The target is a LUD domain-containing protein from the Bacteroidota/Chlorobiota group, possibly a single domain of it. Its site combines a strand open to backbone pairing, the loops at either end of that strand, and helices bearing hydrophobic side chains and arginines.

Target sequence: MDDRSKIIANIQNALKKESTKKSPKPDFTANIYTKPAHDDLAILFAENLKNIQGNFCFCEDEKDFLMNLSALIQYKKTTDVYVWEKELQSIMDLTDISYKKDDENFLKAEIGITTCEMLIARDGGVLVSSRQKAGRRLTVYPHIHIVVAFTSQLVYDVETALGKIRQKYKNMPSMISFINGPSRTADIEKTLVLGAHGPKELHVFLIEDMLGE

Starting minibinder, 92 residues: NFFTVQRVIEKEDIDDEDDFDFILKLFAEVVNFFNELKRDEDISPEEIKEEMKEFIEELADELGKKTDLKLDPFIHVDDDGNIFIYLLFTKN

A model of the two together, with the target as the first chain:
């Protein structure tokens, strides 16, 4: 057994001992009804995202997404909207929504719109990586982060998400970030170096792409 | 208790597939440890920070002694109780 396997085994053994410390709350609402459909990941994600102060919008298709996005941007009354990913730019160019794509002024962004790698239903989490053009900076610096995702990007937990990243990329992305809810900057000088602050608002627009599958 | 959290894993100068597998497994175990701490209904964000710091610093020490990987962690709790965990992996 190599040293890496020993390290993993030691962690897993420590977690077994910790799992017996505290009883879970009694469940007085035991579910006796039929199990939900396969789309329950979207419902679970939405519930868990809202529980951590995230905002969720389900969209039946691209048109529905653009209508809801436009309404949100109009409500925020800002022109400091940044989009760096060409796929999103192409979609937004079909509308009257204005956006910026420069590198020089993005720290002034009110809204940053990005895709993601995956959505993690168990935690209400958003997984991004450096393999996405926006993944390092636009996901963390704007005051409002808007994530555009598809139902095919839902997974149950972090282990499944990381397994899919491992399958997707031959070489590890230089950065992988698990974003779990909105956040405030506590020390901008330190966080700018590390990139360890988050937007004050997080909005996930989830677009259906698996209907009938 | 509602805690928002951002967890970042980053690497420099690491392109080996075996390193990739190992780092992903380590990250999953860090997430598992965090989730175990959250099950304690009485735990505060600052207590989570201290437990996570101890765990990750011990992991970083073990890595440095037993492998060619170095882990540099950063853990922060803001005024609202949001938790940031940043893990930088490099190869010596």
């Amino acid at each position: 057994m190599d040293d890496r396997s020993k390290i993993i085994a030691n962690i897993q053994n420590a977690l077994k001992k910790e799992s017996t410390k505290k009883s879970p709350k009694p469940d007085f609402t035991a579910n006796i009804y039929t199990k939900p459909a396969h789309d329950d990941l979207a419902i679970l994600f939405a519930e868990n995202l809202k529980n951590i102060q995230g905002n969720f919008c389900f969209c039946e298709d691209e048109k529905d997404f653009l209508m809801n996005l436009s309404a949100l941007i109009q409500y925020k009354k800002t022109t400091d909207v940044y989009v760096w990913e060409k796929e999103l730019q192409s979609i937004m160019d079909l509308t009257d929504i204005s956006y910026k794509k420069d590198d020089e002024n993005f720290l002034k962004a009110e809204i940053g719109i990005t895709t993601c790698e995956m959505l993690i239903a168990r935690d209400g989490g958003v997984l991004v990586s450096s393999r996405q053009k926006a993944g390092r900076r636009l996901t963390v610096y704007p005051h409002i982060h808007i994530v555009v995702a598809f139902t095919s990007q839902l997974v149950y937990d972090v282990e499944t998400a990381l397994g899919k990243i491992r399958q997707k990329y031959k070489n590890m992305p230089s950065m992988i970030s698990f974003i779990n809810g909105p956040s405030r900057t506590a020390d901008i000088e330190k966080t700018l170096v590390l990139g360890a602050h988050g937007p004050k608002e997080l909005h996930v627009f989830l677009i259906e792409d698996m209907l009938g599958e | 208790n509602f805690f928002t959290v951002q967890r970042v894993i980053e690497k420099e100068d690491i392109d080996d597939e075996d390193d990739f597998d190992f780092i992903l497994k380590l990250f999953a175990e860090v997430v598992n440890f965090f989730n175990e701490l959250k099950r304690d209904e009485d735990i505060s964000p600052e207590e989570i920070k201290e437990e996570m710091k101890e765990f990750i610093e011990e992991l970083a020490d073990e890595l440095g002694k037993k492998t060619d990987l170095k882990l540099d962690p950063f853990i922060h709790v803001d005024d609202d109780g949001n938790i940031f965990i940043y893990l930088l992996f490099t190869k010596n």

All structures and outcomes here are computed, with no assay behind them.

In the starting model, the binder's first strand pairs with the target's, joining binder V5, R7, I9 and K11 to target N180, F178, I176 and S174 through backbone hydrogen bonds. The binder's first helix covers target I7, I8, I11 and L15, and its acidic residues form salt bridges with target R4 and R166. Each mutant is built from and compared with the current lead, initially this design. All changes are in the binder.

V8->I, in the first strand, is neutral in the calculation. Both side chains rest against target M175, so the extra carbon finds no new partner.

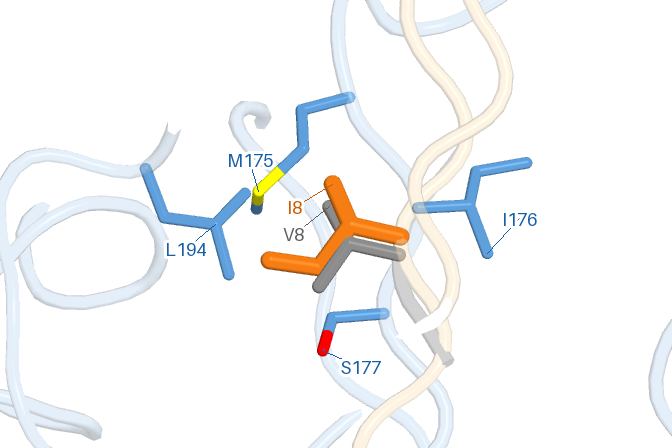
V8->I, with the old side chain in gray, the new one in orange, and target M175, I176, S177 and L194 in blue. Each close-up shows one of several predicted models, with close polar atoms joined by dashes; only those that persist from model to model count as bonds in the text.

L63->F with D78->N also comes out about even. Binder L63, in the second helix, only grazes target I7, and binder D78, in the second strand, only grazes target R184. Neither replacement holds a contact, and the binder shifts. These peripheral positions seem to have little to lose.

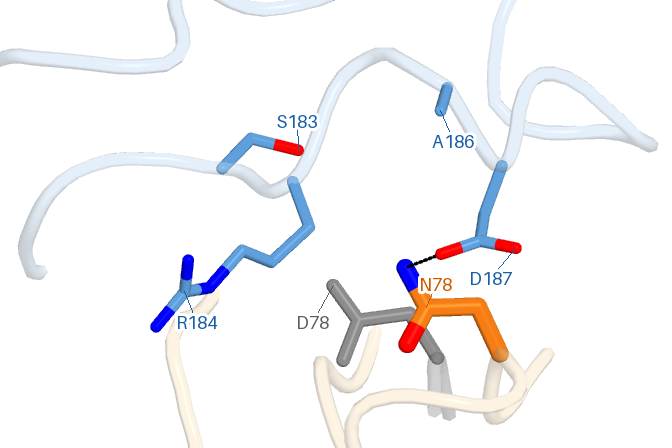
D78->N, shown with target S183, R184, A186 and D187.

Together, D21->Y, K25->I and E41->Q are disfavored by the calculation. In the first helix, the tyrosine trades a salt bridge to target R166 for a hydrogen bond and reaches target L162 and M172, while the isoleucine meets target I8 and E159. Loop position 41 stays out of contact. The binder moves, however, and its V5 unpairs from target N180. The lost salt bridge and pairing may outweigh the added packing, though no single change can be blamed.

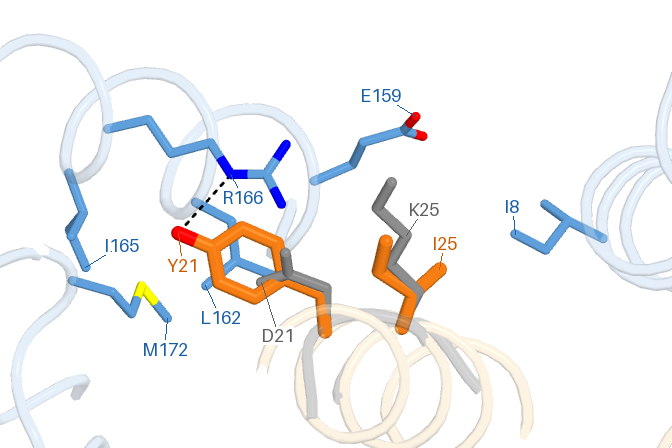
D21->Y and K25->I with target I8, E159, L162, R166 and M172, the old binder overlaid on the new pose.

I9->L plus Y86->F makes little difference. The leucine gives up the isoleucine's contacts with target M172 and I176, including the backbone bond, while third-strand position 86 stays against target L194. The binder repositions, bringing its L24 onto target L162 and M172, which may compensate.

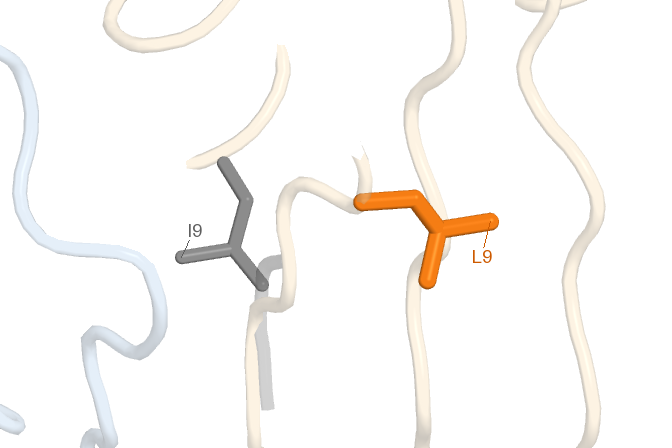
I9->L, with the old binder overlaid on the new pose.

The calculation is indifferent to E29->D in the first helix. Glutamate lies along target I11 and hydrogen-bonds to target Q12, whereas aspartate, one carbon shorter, does neither. In the shifted pose, binder F27 meets target I176, perhaps offsetting the loss.

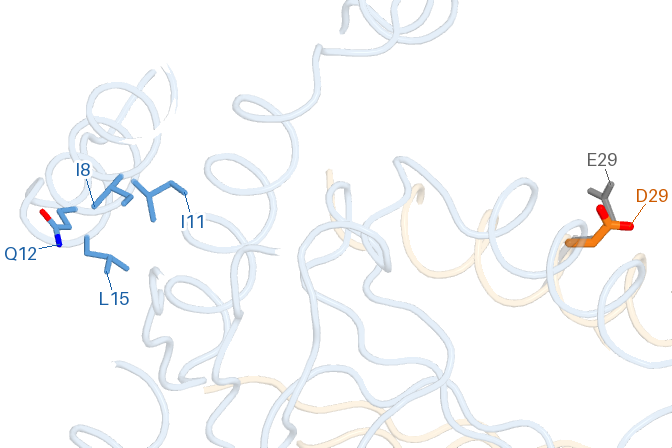
E29->D with target I8, I11, Q12 and L15.

D78->T is neutral as well. Its faint contact moves from target R184 to H197 as the binder settles differently. Binder V5 unpairs from target N180, but binder F3 gains target I179, G198 and P199, apparently an even exchange.

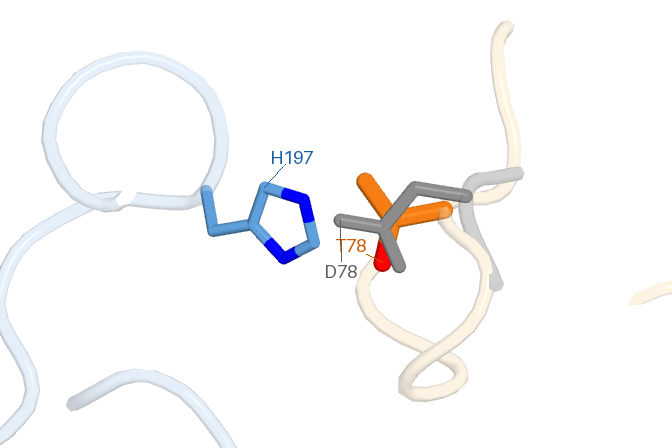
D78->T and target H197, with the old binder superimposed on the new pose.

Combining I9->V, D18->E and L69->A leaves the prediction about level. The smaller valine loses target M172 and I176 and merely brushes target S174. Binder position 18 loses its backbone hydrogen bond to target R4, and position 69 its slight contact there. The pose shifts, and new contacts from binder L24 and F27 may again make up the difference.

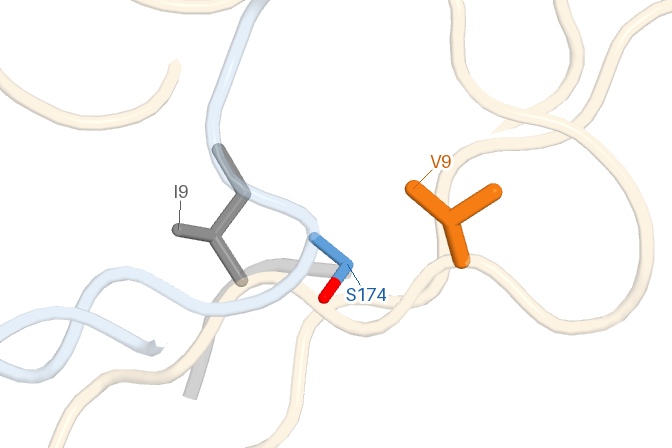
I9->V and target S174, with the old binder superimposed on the new pose.

F33->W, in the first helix, is neither favored nor disfavored. Phenylalanine sits against target L15, while the bulkier tryptophan finds no lasting partner, and binder E29 loses its hydrogen bond to target Q12. The contacts do not explain why these losses cost so little.

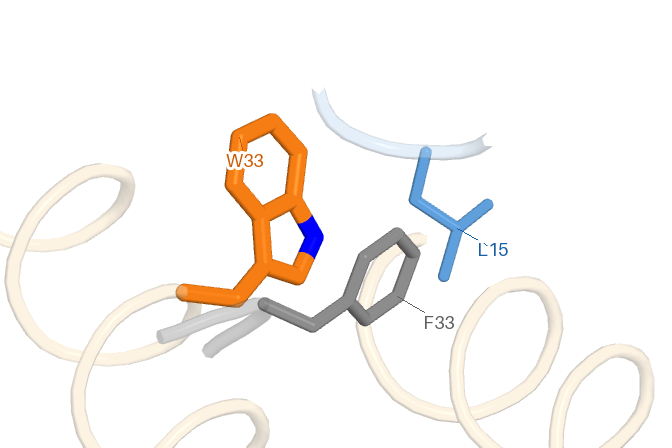
F33->W beside target L15.

The mutant carrying Q6->Y, V8->Q and D18->E is favored by the calculation and becomes the current lead. Binder Y6 preserves the hydrogen bond to target S177 and the contact with I179. Binder Q8 keeps target M175 and also reaches S177, while binder E18 retains the backbone bond to target R4. Larger side chains with polar tips may cover this partly polar strand better, but the contacts differ little and none of these changes is tested alone.

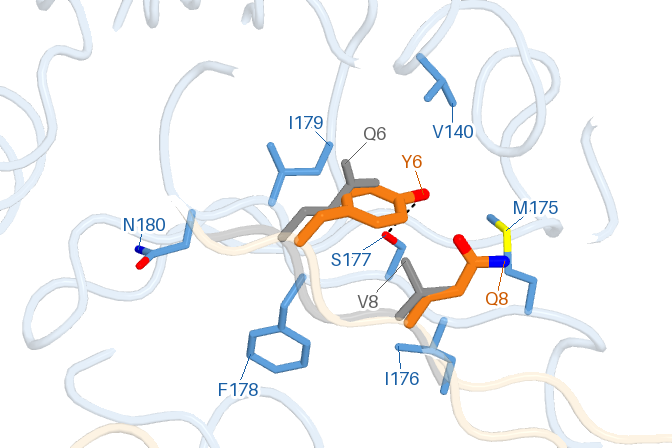
Q6->Y and V8->Q with target V140 and the strand from M175 to N180.

F74->W, in the second strand, ties with the current lead. The phenylalanine has no steady partner in this background, and the larger ring reaches target K190. Meanwhile binder E36 comes off target S19 and binder D80 off target R184, so gains and losses may cancel.

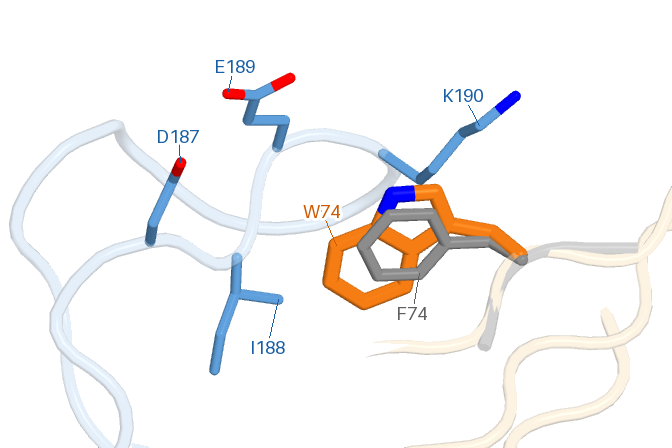
F74->W with target D187, I188, E189 and K190.

With I9->N, the calculation again shows no preference. The polar asparagine keeps neither the hydrophobic contacts with target M172 and I176 nor the backbone bond to I176. The binder slides, and its V5 and Y6 lose contacts along the target strand. All three replacements tried at position 9 thus accompany a changed pose without a clear penalty, and here no new contact accounts for that tolerance.

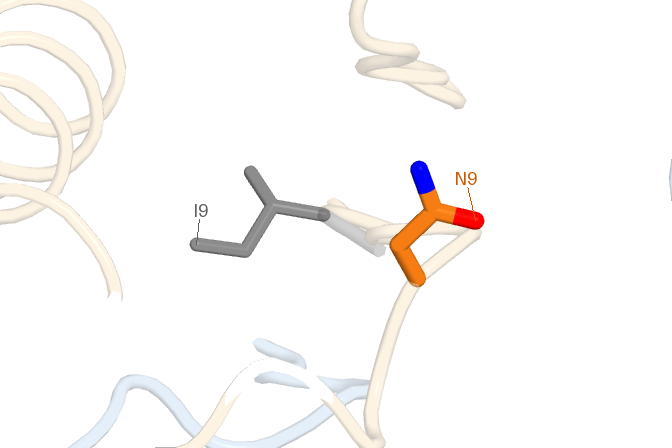
I9->N, with the old binder overlaid on the new pose.

E29->D, now made in the lead bearing Y6, Q8 and E18, is disfavored by the calculation. The glutamate touches target I11, although it also lies near the like charge of target E159. Aspartate has neither interaction, and as the binder shifts, its Y6 loses packing with target I179 and its Q8 with target S177. The same change is neutral in the starting design, so its cost appears to depend on the background, perhaps because the movement now disturbs the altered strand.

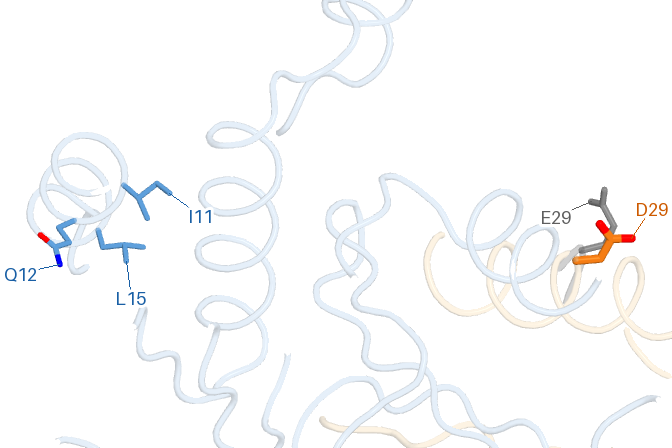
E29->D with target I11, Q12 and L15.

Pairing R7->V with L63->V gives a mutant that the calculation favors, and both changes pass into the current lead. Binder V7 gives up a backbone bond to target S177, but keeps the pairing with target F178 and now also packs against that residue. Position 63 still only skims target I7. Elsewhere, binder Q8 gains a hydrogen bond to target S177, and binder V5 and K25 settle against target N180 and I8, while binder E18 loses its bond to target R4. Valine suits both a strand and an aromatic neighbor, which makes position 7 a plausible source of the gain, though the two changes are never separated.

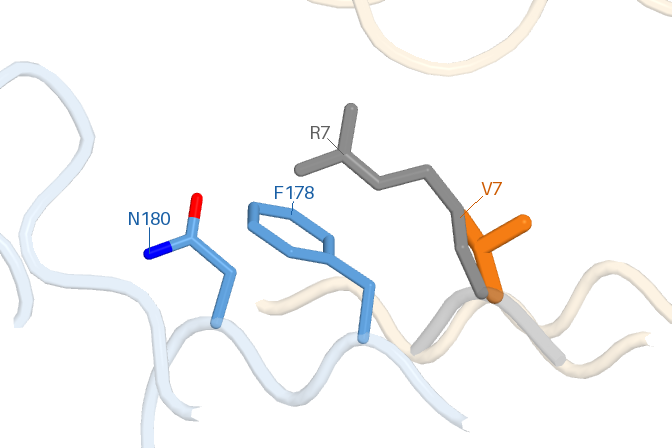
R7->V with target F178 and N180.

E10->W, A28->I and F33->R are disfavored as a set. In the first strand, the tryptophan keeps target M175 and adds packing with R136. In the first helix, the isoleucine presses on target E159 and L162, which alanine hardly reaches, and the arginine stays on target L15. Yet binder V5 and Q8 lose packing along the strand, and binder N32 loses its hydrogen bond to target E159. Removing an acid near an arginine, crowding a glutamate with a hydrophobic group or putting a charge on a leucine could each contribute.

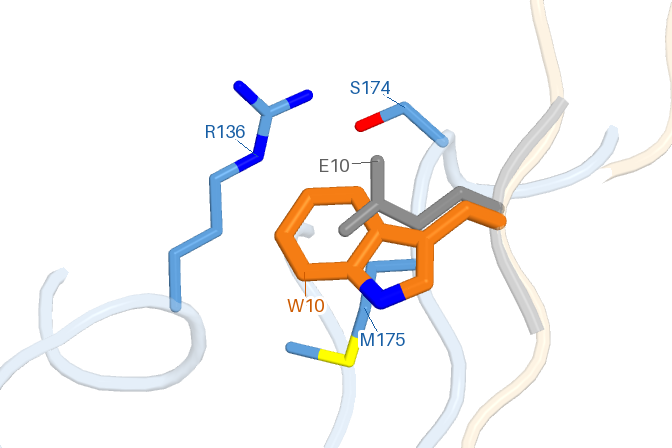
E10->W with target R136, S174 and M175.

N82->E, in the third strand, is favored by the calculation and becomes the current lead. Asparagine already hydrogen-bonds to target S183 and the backbone of R184. Glutamate keeps both bonds and extends to target T185, touching it and bonding to its backbone. Binder D80 also gains a backbone bond to target R184, while binder T4 lets go of target P182. This change is made alone, so it earns the credit. Its longer reach and negative charge probably suit the backbone NH groups of this target loop.

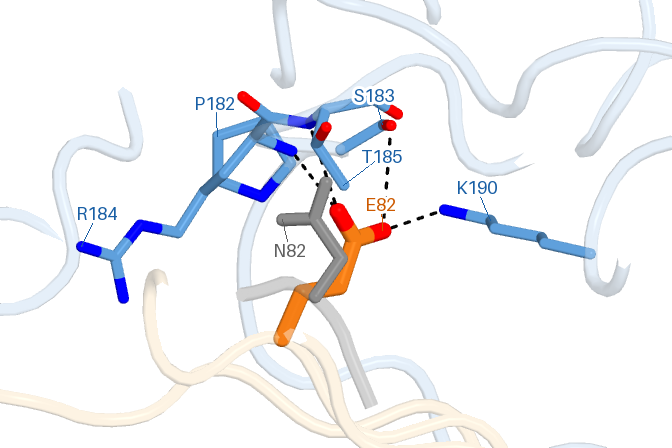
N82->E with target P182, S183, R184, T185 and K190.

F2->P, F20->E and K66->N together leave the calculation essentially unmoved, and are not carried forward. Near the binder's N terminus, the proline keeps target I52 and Q53 and exchanges R184 for N51. In the first helix, the glutamate loses the ring's contacts with target R166 and P173 but hydrogen-bonds to the backbone of target M172. The asparagine, in the second helix, keeps target D3 and loses I7. New hydrogen bonds, including one from binder T4 to target P182, may balance the lost packing.

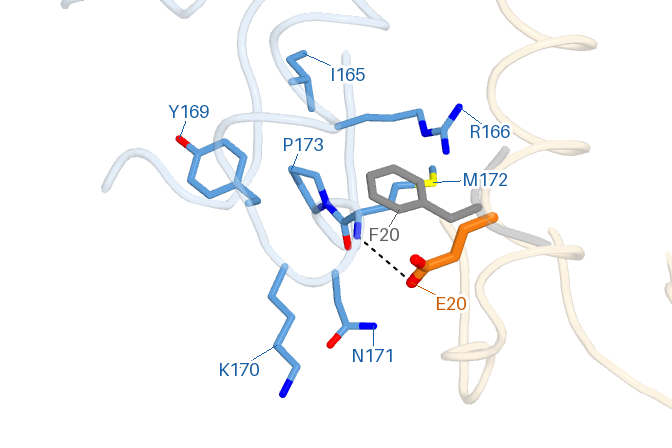
F20->E with target R166, Y169, N171, M172 and P173.

The best design overall carries Q6->Y, R7->V, V8->Q, D18->E, L63->V and N82->E. The calculation favors it over the start by a large margin, and its interface is predicted with confidence.

Final sequence: NFFTVYVQIEKEDIDDEEDFDFILKLFAEVVNFFNELKRDEDISPEEIKEEMKEFIEELADEVGKKTDLKLDPFIHVDDDGEIFIYLLFTKN

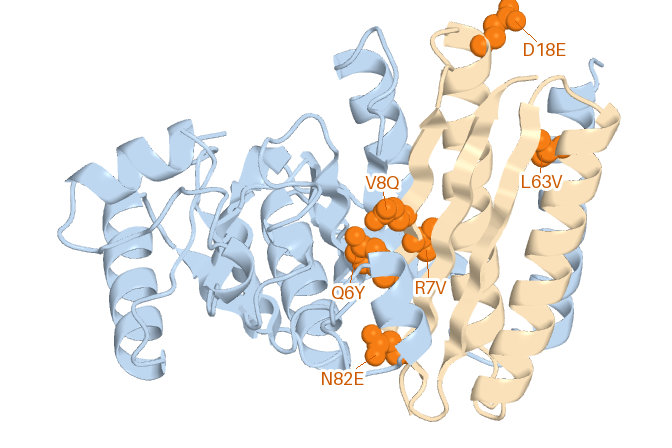
The final complex, with the target in pale blue, the binder in pale orange, and side chains that differ from the start as orange spheres.

Against this target, the predictions favor a binder strand paired with the backbone of target S174 to N180 through binder positions 5, 7, 9 and 11. In the best design, the branched hydrophobic side chains of binder V5, V7 and I9 meet target F178, I176 and M172, while binder Y6 and Q8 combine packing with hydrogen bonds to target S177. Beyond the strand, glutamate is preferred to asparagine at binder position 82, where it engages target S183 to T185.

The binder's first helix supplies much of the rest. Hydrophobic residues at binder positions 22, 26 and 33 cover target I7, I8 and L15, and those at 24, 27 and 31 meet target V158, L162 and F178. Acids at binder positions 17 and 21 pair with target R166, and those at 19 and loop position 68 with target R4. The predictions argue against shortening binder E29, which is neutral at best, and against combinations that swap the acids at binder positions 10 or 21 for large aromatics while adding hydrophobic bulk beside target E159. In those combinations, extra local packing comes with lost contacts along the paired strand.